# Recognizing a strand and its neighboring helix on pertussis toxin subunit 5

An exposed β-strand beside a helix poses a mixed chemical problem. Its backbone needs hydrogen-bond partners, nearby leucines offer nonpolar surface, and charged side chains among them are costly to strip of water. Pertussis toxin subunit 5, from Bordetella pertussis, presented such a site to a nanobody.

Target sequence: GLPTHLYKNFTVQELALKLKGKNQEFCLTAFMSGRSLVRACLSDAGHEHDTWFDTMLGFAISAYALKSRIALTVEDSPYPGTPGDLLELQICPLNGYCE

Starting nanobody: QVQLVESGGGLVQAGGSLRLSCAASGRTFSYIAMGWYRQAPGKQRELVAAINIFGATAYGDFVKGRFTISRGNAKNTVYLQMNSLSVEDTAVYYCAAIAFSRVNYVGVDPDDVAYWGQGTQVTVSS

A model of the two together, with the target as the first chain:
């Protein structure tokens, strides 16, 4: 598979919701001073009968609203310049850091 | 596959109120932004109100606080409460599913609309 990367202690700078055909997709832009922005998306394709998309979107919304630090795991896109695939999202401790 | 069904339109006297409803059916876009546009004869379709899951709203300038959009997320439904109606509000009102939104932005450009309803007529008489 494509490489995956773990980004710790970023914050959510932007959230977007898109309609792509019959699927919903959310994308986030993660920011940390001194580092390049990280862009990652998650589609609801293949999750029509579970709560994965809902849960991940909920975490992203909460992190944005609370201005929390996050840790995220992103699989690289095969297409240069496009966002990676969001595989995992964790909200760091309140007023703290992910280790 | 997505259908947007409007209801609540009709004839009302100036100064009156109407409440429009729009329901999305099928395997639906529970998180996509939704809104209302209107089109009077001889005019272009214009934004009335839009709302997204992040809490951002947009209203057309002509609304001037008279209309309120709200969202019923559990039912994939949006409502438009229209108060203090005047003859200038006479138009076909279209529900819209908006293809793109961000935490601080709800699209006002009709080109960002992925699905339109069939429209419901609102007629305000003097």
């Amino acid at each position: 598979g494509l490489p995956t990367h773990l980004y710790k202690n970023f914050t959510v700078q932007e959230l977007a919701l898109k309609l792509k055909g019959k699927n919903q997709e959310f994308c986030l832009t993660a920011f940390m001073s001194g580092r390049s922005l990280v862009r990652a998306c998650l589609s609801d394709a293949g999750h029509e009968h579970d709560t994965w998309f809902d849960t991940m979107l909920g975490f992203a919304i909460s992190a944005y609203a609370l201005k929390s630090r996050i840790a995220l795991t992103v699989e690289d896109s095969p297409y240069p310049g496009t966002p990676g695939d969001l595989l995992e999202l964790q909200i760091c401790p309140l007023n703290g850091y992910c280790e | 596959q997505v259908q947007l069904v409007e209801s609540g339109g009709g004839l009302v006297q100036a100064g009156g109120s109407l409440r429009l409803s729009c329901a999305a059916s099928g395997r639906t876009f529970s998180y996509i932004a939704m809104g209302w546009y209107r089109q009077a004869p001889g005019k272009q379709r214009e934004l009335v109100a839009a709302i997204n899951i992040f809490g951002a709203t947009a209203y057309g300038d002509f609304v001037k606080g008279r209309f309120t959009i709200s969202r019923g997320n559990a039912k994939n439904t949006v409502y438009l409460q229209m108060n203090s109606l005047s003859v200038e509000d006479t138009a076909v009102y279209y529900c819209a599913a908006i293809a793109f939104s961000r935490v601080n932005y709800v699209g006002v450009d009709p080109d960002d609309v992925a699905y339109w309803g069939q429209g419901t007529q609102v007629t305000v008489s003097s």

All structures and effects on binding were computed with a model, not measured. Residues are numbered sequentially along each chain, without an antibody scheme.

In the starting design, the first running best, CDR3 residues Ala99, Ser101 and Val103 paired backbone to backbone with target Leu19, Leu17 and Leu15, respectively. CDR1 and CDR2 reached both this strand and the helix.

## 1. Y31L/I32V

Binder Tyr31 lay against target Leu17, Gln24, Phe53, Asp54 and Leu57, while binder Ile32 covered target Leu17, Lys18 and Leu19. With both shortened, the variant was predicted to bind far worse. No reliable complex emerged. Lost packing was a plausible cause, but the two mutations could not yet be separated.

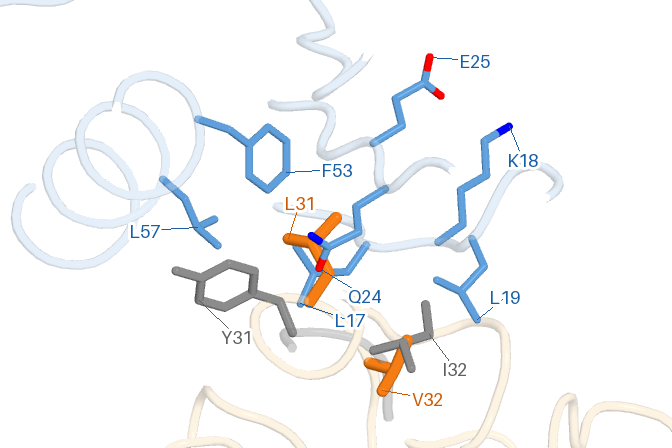
Y31L/I32V near target Leu17, Leu19, Gln24 and Phe53, with old side chains gray, new ones orange and target residues blue. Here and below, any dashes link polar atoms that lie close in one sampled model; the text goes by what most predictions agree on, which may be fewer bonds.

## 2. I32Y/R102S

Tyrosine replaced Ile32 over the target strand, and serine replaced Arg102, which formed a salt bridge with target Glu14. The pair was predicted to weaken binding greatly. The nanobody had no dependable placement, leaving both crowding and the lost charge as possible explanations.

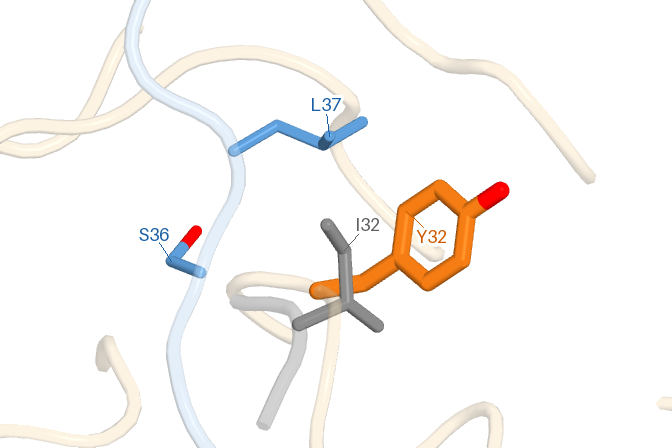
I32Y near target Ser36 and Leu37, with the old binder superimposed on the new pose.

## 3. R102S

Here the only mutation was at Arg102, the partner of target Glu14. This variant was predicted to bind better and became the running best. Ser102 hydrogen-bonded to Glu14 and touched target Ala16, while binder Ile32 gained contact with target Gln24. A short polar group may have served better than a flexible, exposed ion pair. The result also implicated I32Y in the previous loss.

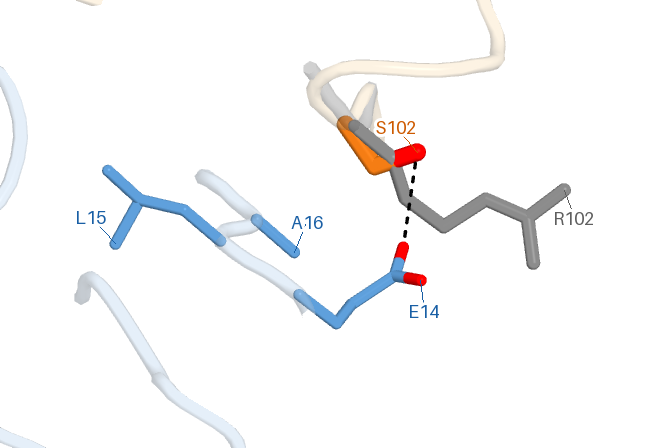
R102S beside target Glu14, Leu15 and Ala16.

## 4. A99W/S101E

Ala99 and Ser101, backbone partners of target Leu19 and Leu17, became tryptophan and glutamate. Binding was predicted to be much worse, and no convincing pose was found. Although the original bonds used only main-chain atoms, added bulk or charge could have kept the strands apart.

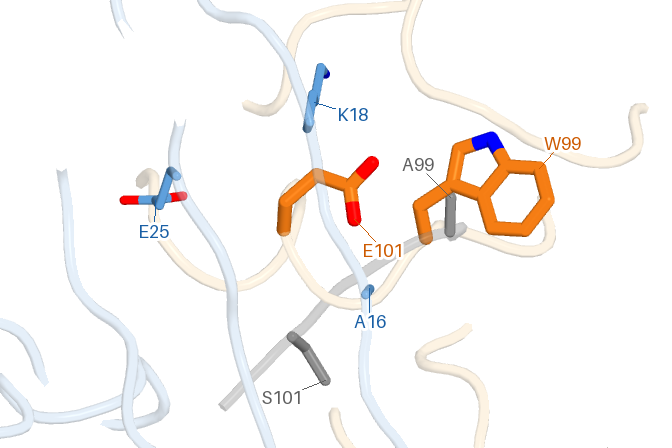
A99W/S101E near target Ala16, Lys18 and Glu25, with the old binder overlaid on the new pose.

## 5. S101M/Y115Q

Methionine replaced Ser101 opposite target Leu17, and glutamine replaced Tyr115, which rested on target Leu19. Together they were predicted to weaken binding sharply. Met101 kept the backbone bond and added packing against Leu17, but Gln115 made no lasting contact. Binder Tyr31 lost Leu17, and both it and Ser30 lost backbone hydrogen bonds to target Gln24. Methionine may have displaced CDR1, though removing the Tyr115 ring could also have mattered.

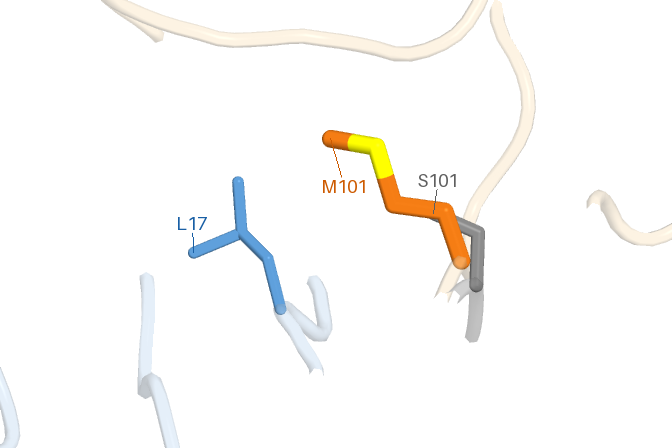
S101M beside target Leu17.

## 6. I32F/A99D

Ile32, then touching target Leu17, Lys18, Leu19 and Gln24, became phenylalanine, and Ala99, paired with Leu19, became aspartate. The variant was predicted to bind far worse and had no well-defined pose. The ring might have been too large, as suspected for tyrosine, or the carboxylate poorly solvated beside leucine.

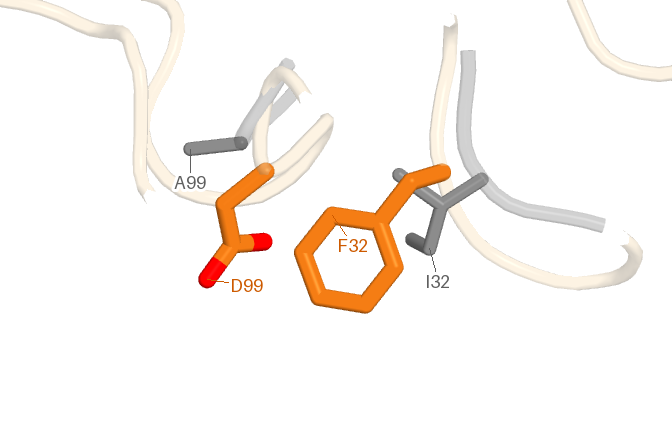
I32F/A99D with the old binder laid over the new pose and no target residue close enough to draw.

## 7. Y31L

Leucine alone replaced Tyr31, which spanned the target strand and helix and hydrogen-bonded to target Asp54. This was predicted to weaken binding severely, with no trustworthy complex. Y31L was thus sufficient for a loss like that of the first variant. Leucine preserved hydrophobicity, so the tyrosine's reach, flat ring or hydroxyl probably mattered.

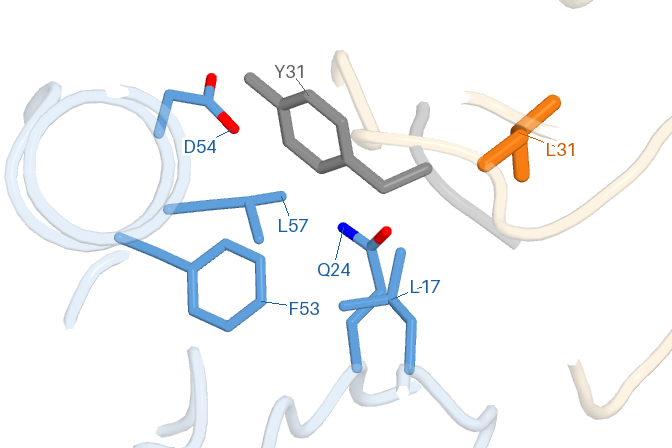
Y31L among target Leu17, Gln24, Phe53, Asp54 and Leu57.

## 8. I32V/A58N

Ile32 on the target strand was trimmed to valine, and Ala58, which had no stable target contact, became asparagine. The variant was predicted to bind about equally well and was not kept. Val32 lost target Lys18 but retained Leu17, Leu19 and Gln24, while Asn58 stayed unengaged. Binder Arg27 gained contact with target Lys22 and a salt bridge to Glu48. Position 32 apparently tolerated a slightly smaller branched residue.

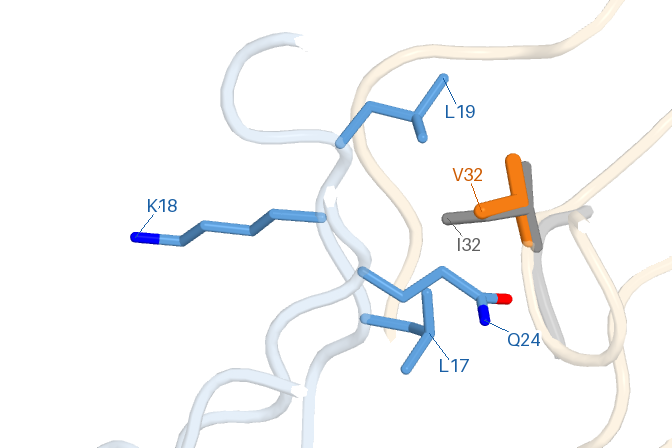
I32V against target Leu17, Lys18, Leu19 and Gln24.

## 9. F54L

Leucine replaced binder Phe54, whose ring contacted target Leu15, Ala16, Leu17 and Ile61. The variant was predicted to bind worse. Leu54 touched only target Tyr64, and CDR1 rearranged, with Ser30 and Tyr31 losing their backbone bonds to target Gln24. The smaller side chain probably could not bridge strand and helix as the ring had.

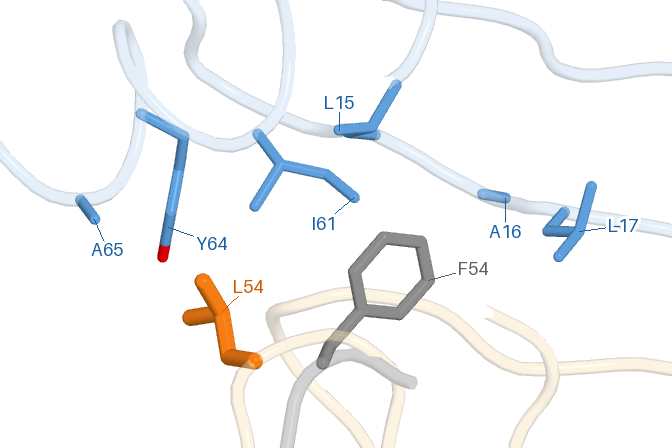
F54L with target Leu15, Leu17, Ile61 and Tyr64.

## 10. A56V/D112N

Neither Ala56 in CDR2 nor Asp112 in CDR3 touched the target consistently. Changing them to valine and asparagine was predicted to strengthen binding, and both joined R102S in the running best. The new residues also lacked steady contacts. Binder Val103 gained target Glu14, while Ile32 lost target Leu17 and Phe54 lost target Ala16. These shifts did not explain the improvement.

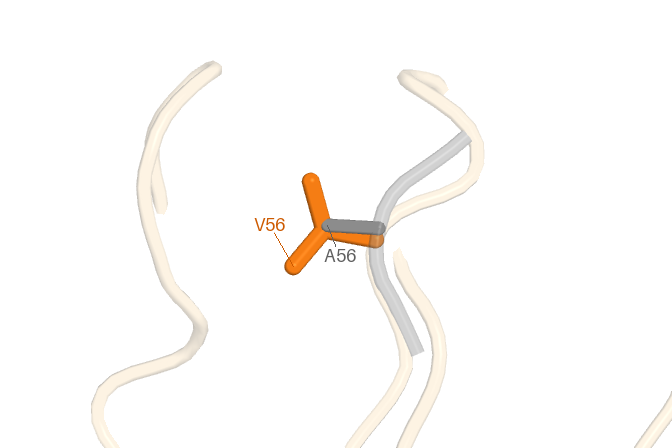
A56V, with no target residue near enough to show.

## 11. F29A/Y31I

Alanine replaced Phe29, which lay on target Leu19, and isoleucine replaced Tyr31 between the target strand and helix. Much worse binding was predicted. The nanobody shifted, bringing Ala29 to target Asp54 and Ile31 to Leu19, while binder Ile32 left target Lys18 and Leu19. Loss of the tyrosine was the likelier cause, given Y31L, although F29A could have contributed.

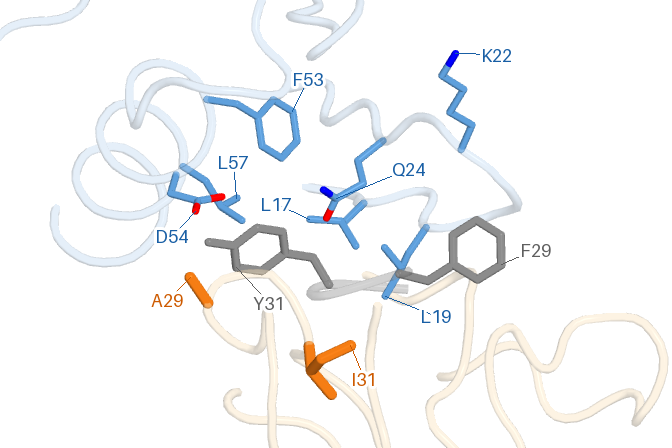
F29A/Y31I with target Leu17, Leu19, Gln24 and Asp54.

## 12. R27W/S101F

Arg27, by then bonded to target Asp44 and the backbone of Lys22, became tryptophan, and Ser101, opposite target Leu17, became phenylalanine. The combination was predicted to weaken binding greatly. Trp27 met target Leu19, and Phe101 pressed against Leu17 while keeping its backbone bond. Binder Tyr31, however, lost packing with target Gln24 and Phe53. As with Met101, new contacts seemed to come at CDR1's expense, though neither mutation was isolated.

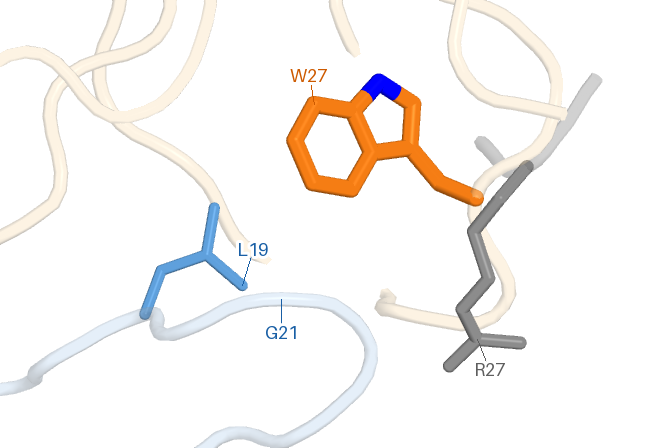
R27W near target Leu19 and Gly21, with the old binder superimposed on the new pose.

## 13. S101M/S102M

Methionines replaced Ser101, paired with target Leu17, and Ser102, which contacted target Glu14 and Ala16. This variant was predicted to bind far worse and could not be placed reliably. Crowding along the paired strands or loss of the hydrogen bond to Glu14 could have been responsible.

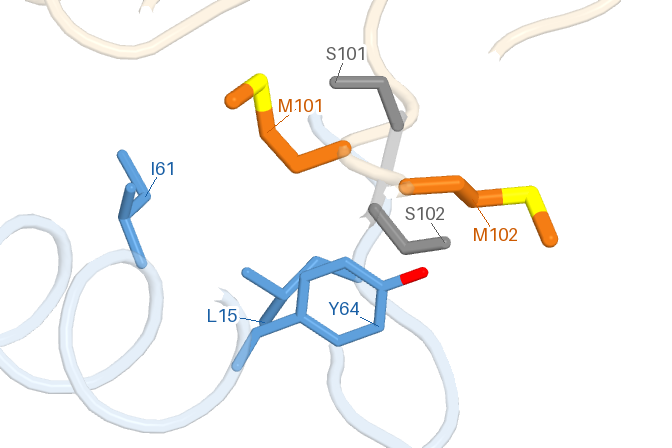
S101M/S102M near target Leu15, Ile61 and Tyr64, with the old binder overlaid on the new pose.

## 14. F29M

Methionine took the place of Phe29 on target Leu19. Predicted binding was essentially unchanged, and the running best stood. Met29 only grazed target Gln24. Several CDR3 contacts with target Glu14 disappeared, while binder Arg27 gained a salt bridge to target Asp54. The ring at position 29 therefore seemed dispensable.

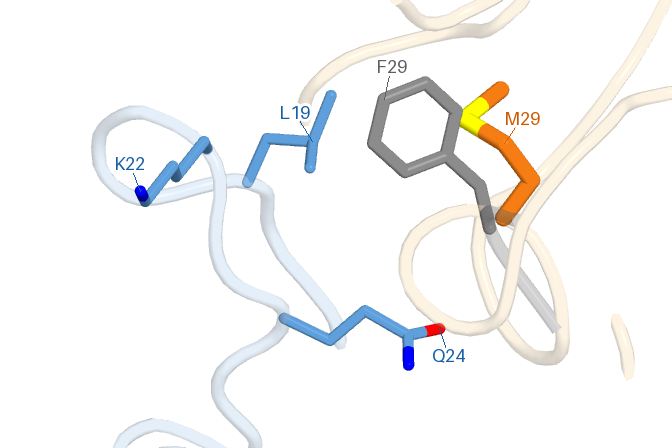
F29M beside target Leu19, Lys22 and Gln24.

## 15. Y31L/S101R

Tyr31, the hydrogen-bond partner of target Asp54, again became leucine, and Ser101, opposite target Leu17, became arginine. The mutations were predicted to weaken binding drastically, and no credible pose remained. Since Y31L alone had done likewise, little could be inferred about arginine.

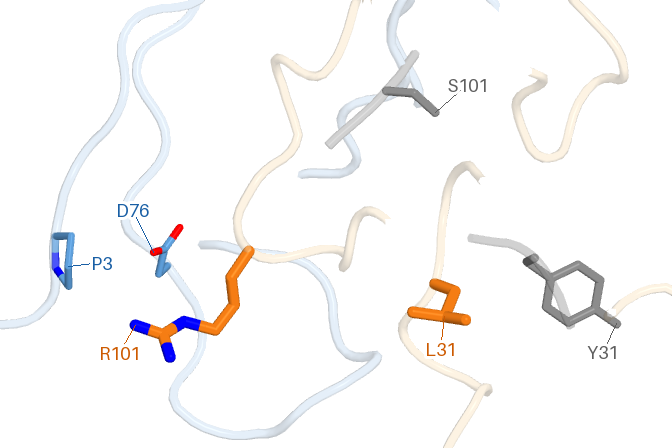
Y31L/S101R near target Pro3 and Asp76, with the old binder laid over the new pose.

## 16. S101I

A single mutation put isoleucine in place of Ser101, whose target contact was its backbone bond with Leu17. The variant was predicted to bind far worse, without a settled pose. Here the loss belonged to position 101 alone. Space beside the target strand was probably limited, consistent with the results for variants carrying glutamate, methionine, phenylalanine or arginine there.

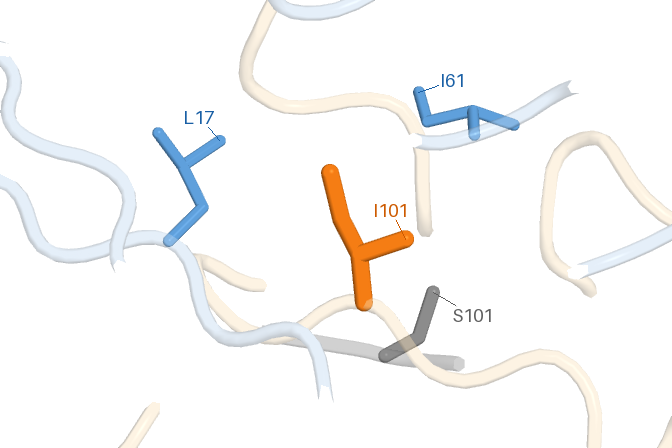
S101I near target Leu17 and Ile61, with the old binder superimposed on the new pose.

## 17. S102N/P110I

Asparagine replaced Ser102 beside target Glu14 and Ala16, and isoleucine replaced Pro110, which had no persistent target contact. The variant was predicted to bind slightly better and became the running best. Asn102 preserved the serine's hydrogen bond and packing, Ile110 remained unengaged, and binder Asn104 lost its bond to Glu14. The contacts gave no clear reason for the small gain, and neither mutation could be credited alone.

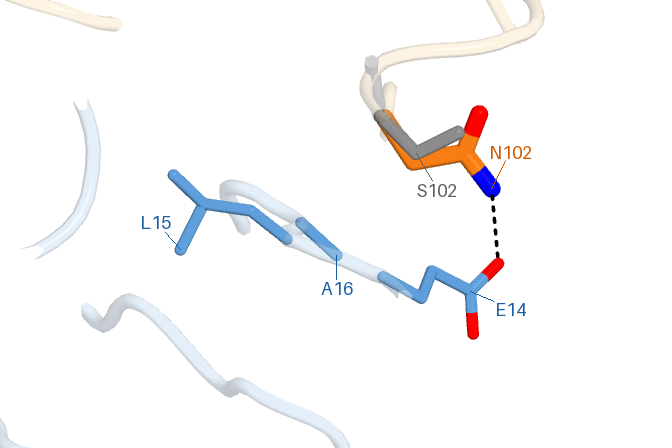
S102N beside target Glu14, Leu15 and Ala16.

## 18. I53F/A99D

Binder Ile53, then resting on target Leu17, became phenylalanine, and Ala99, paired with target Leu19, became aspartate. Binding was predicted to be much weaker, and the complex was poorly defined. Both variants containing A99D had now fared badly, but each also carried a new ring that might have caused crowding.

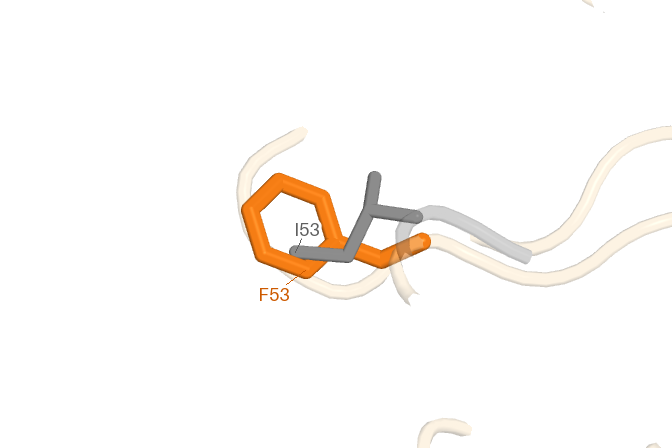
I53F with the old binder overlaid on the new pose and no target residue within drawing range.

## 19. F54Y/A99S

Each mutation added a hydroxyl, one to Phe54 among target Leu15, Leu17 and Ile61, the other to Ala99 opposite target Leu19. The variant was predicted to bind far worse, and no reliable arrangement emerged. Burying a hydroxyl without a partner could have been costly at either position.

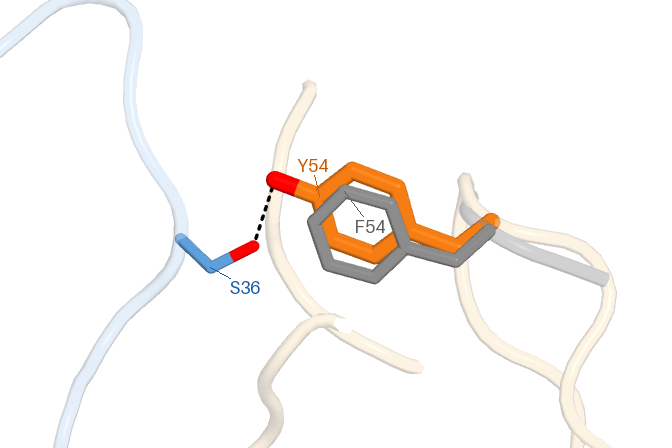
F54Y near target Ser36, with the old binder laid over the new pose.

## The final design and what the target favors

The best design overall was variant 17, carrying A56V/R102N/P110I/D112N relative to the start. It was predicted to bind far better than the starting nanobody, with a confidently modelled interface. Of its mutated residues, only Asn102 touched the target steadily.

Final sequence: QVQLVESGGGLVQAGGSLRLSCAASGRTFSYIAMGWYRQAPGKQRELVAAINIFGVTAYGDFVKGRFTISRGNAKNTVYLQMNSLSVEDTAVYYCAAIAFSNVNYVGVDIDNVAYWGQGTQVTVSS

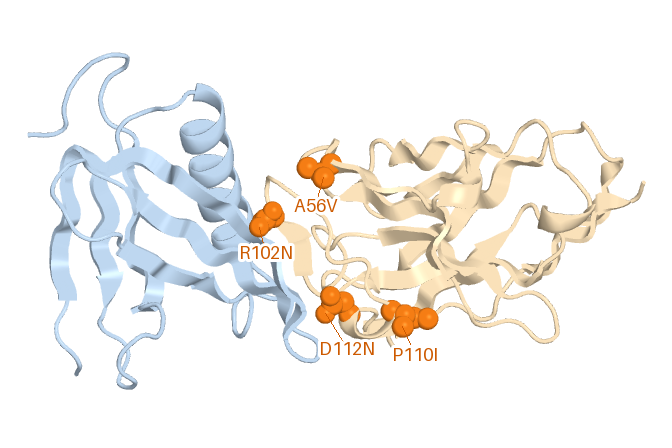
The final complex, with the target pale blue, the binder pale orange and side chains that differ from the start as orange spheres.

The predictions favored a CDR3 paired with the target strand through the backbones of binder residues 99, 101 and 103. Serine was preferred at 101, probably for its size. Alanine was retained at 99, although its replacements were never tested alone. At 102, a short, neutral hydrogen-bonding residue, serine or asparagine, suited target Glu14 better than arginine did.

Two binder rings bridged strand and helix: Tyr31, which also bonded to target Asp54, and Phe54, on the nonpolar patch of target Leu15, Leu17 and Ile61. Binder position 32 accepted isoleucine or valine, and position 29 accepted methionine. Binder Ile53, Phe100 and Tyr115 supplied further packing, though their individual importance was not established. The predictions argued against aliphatic replacements for Tyr31 or Phe54, aromatic residues at 32 and bulk at 101, and more tentatively against added polarity at 54 or 99.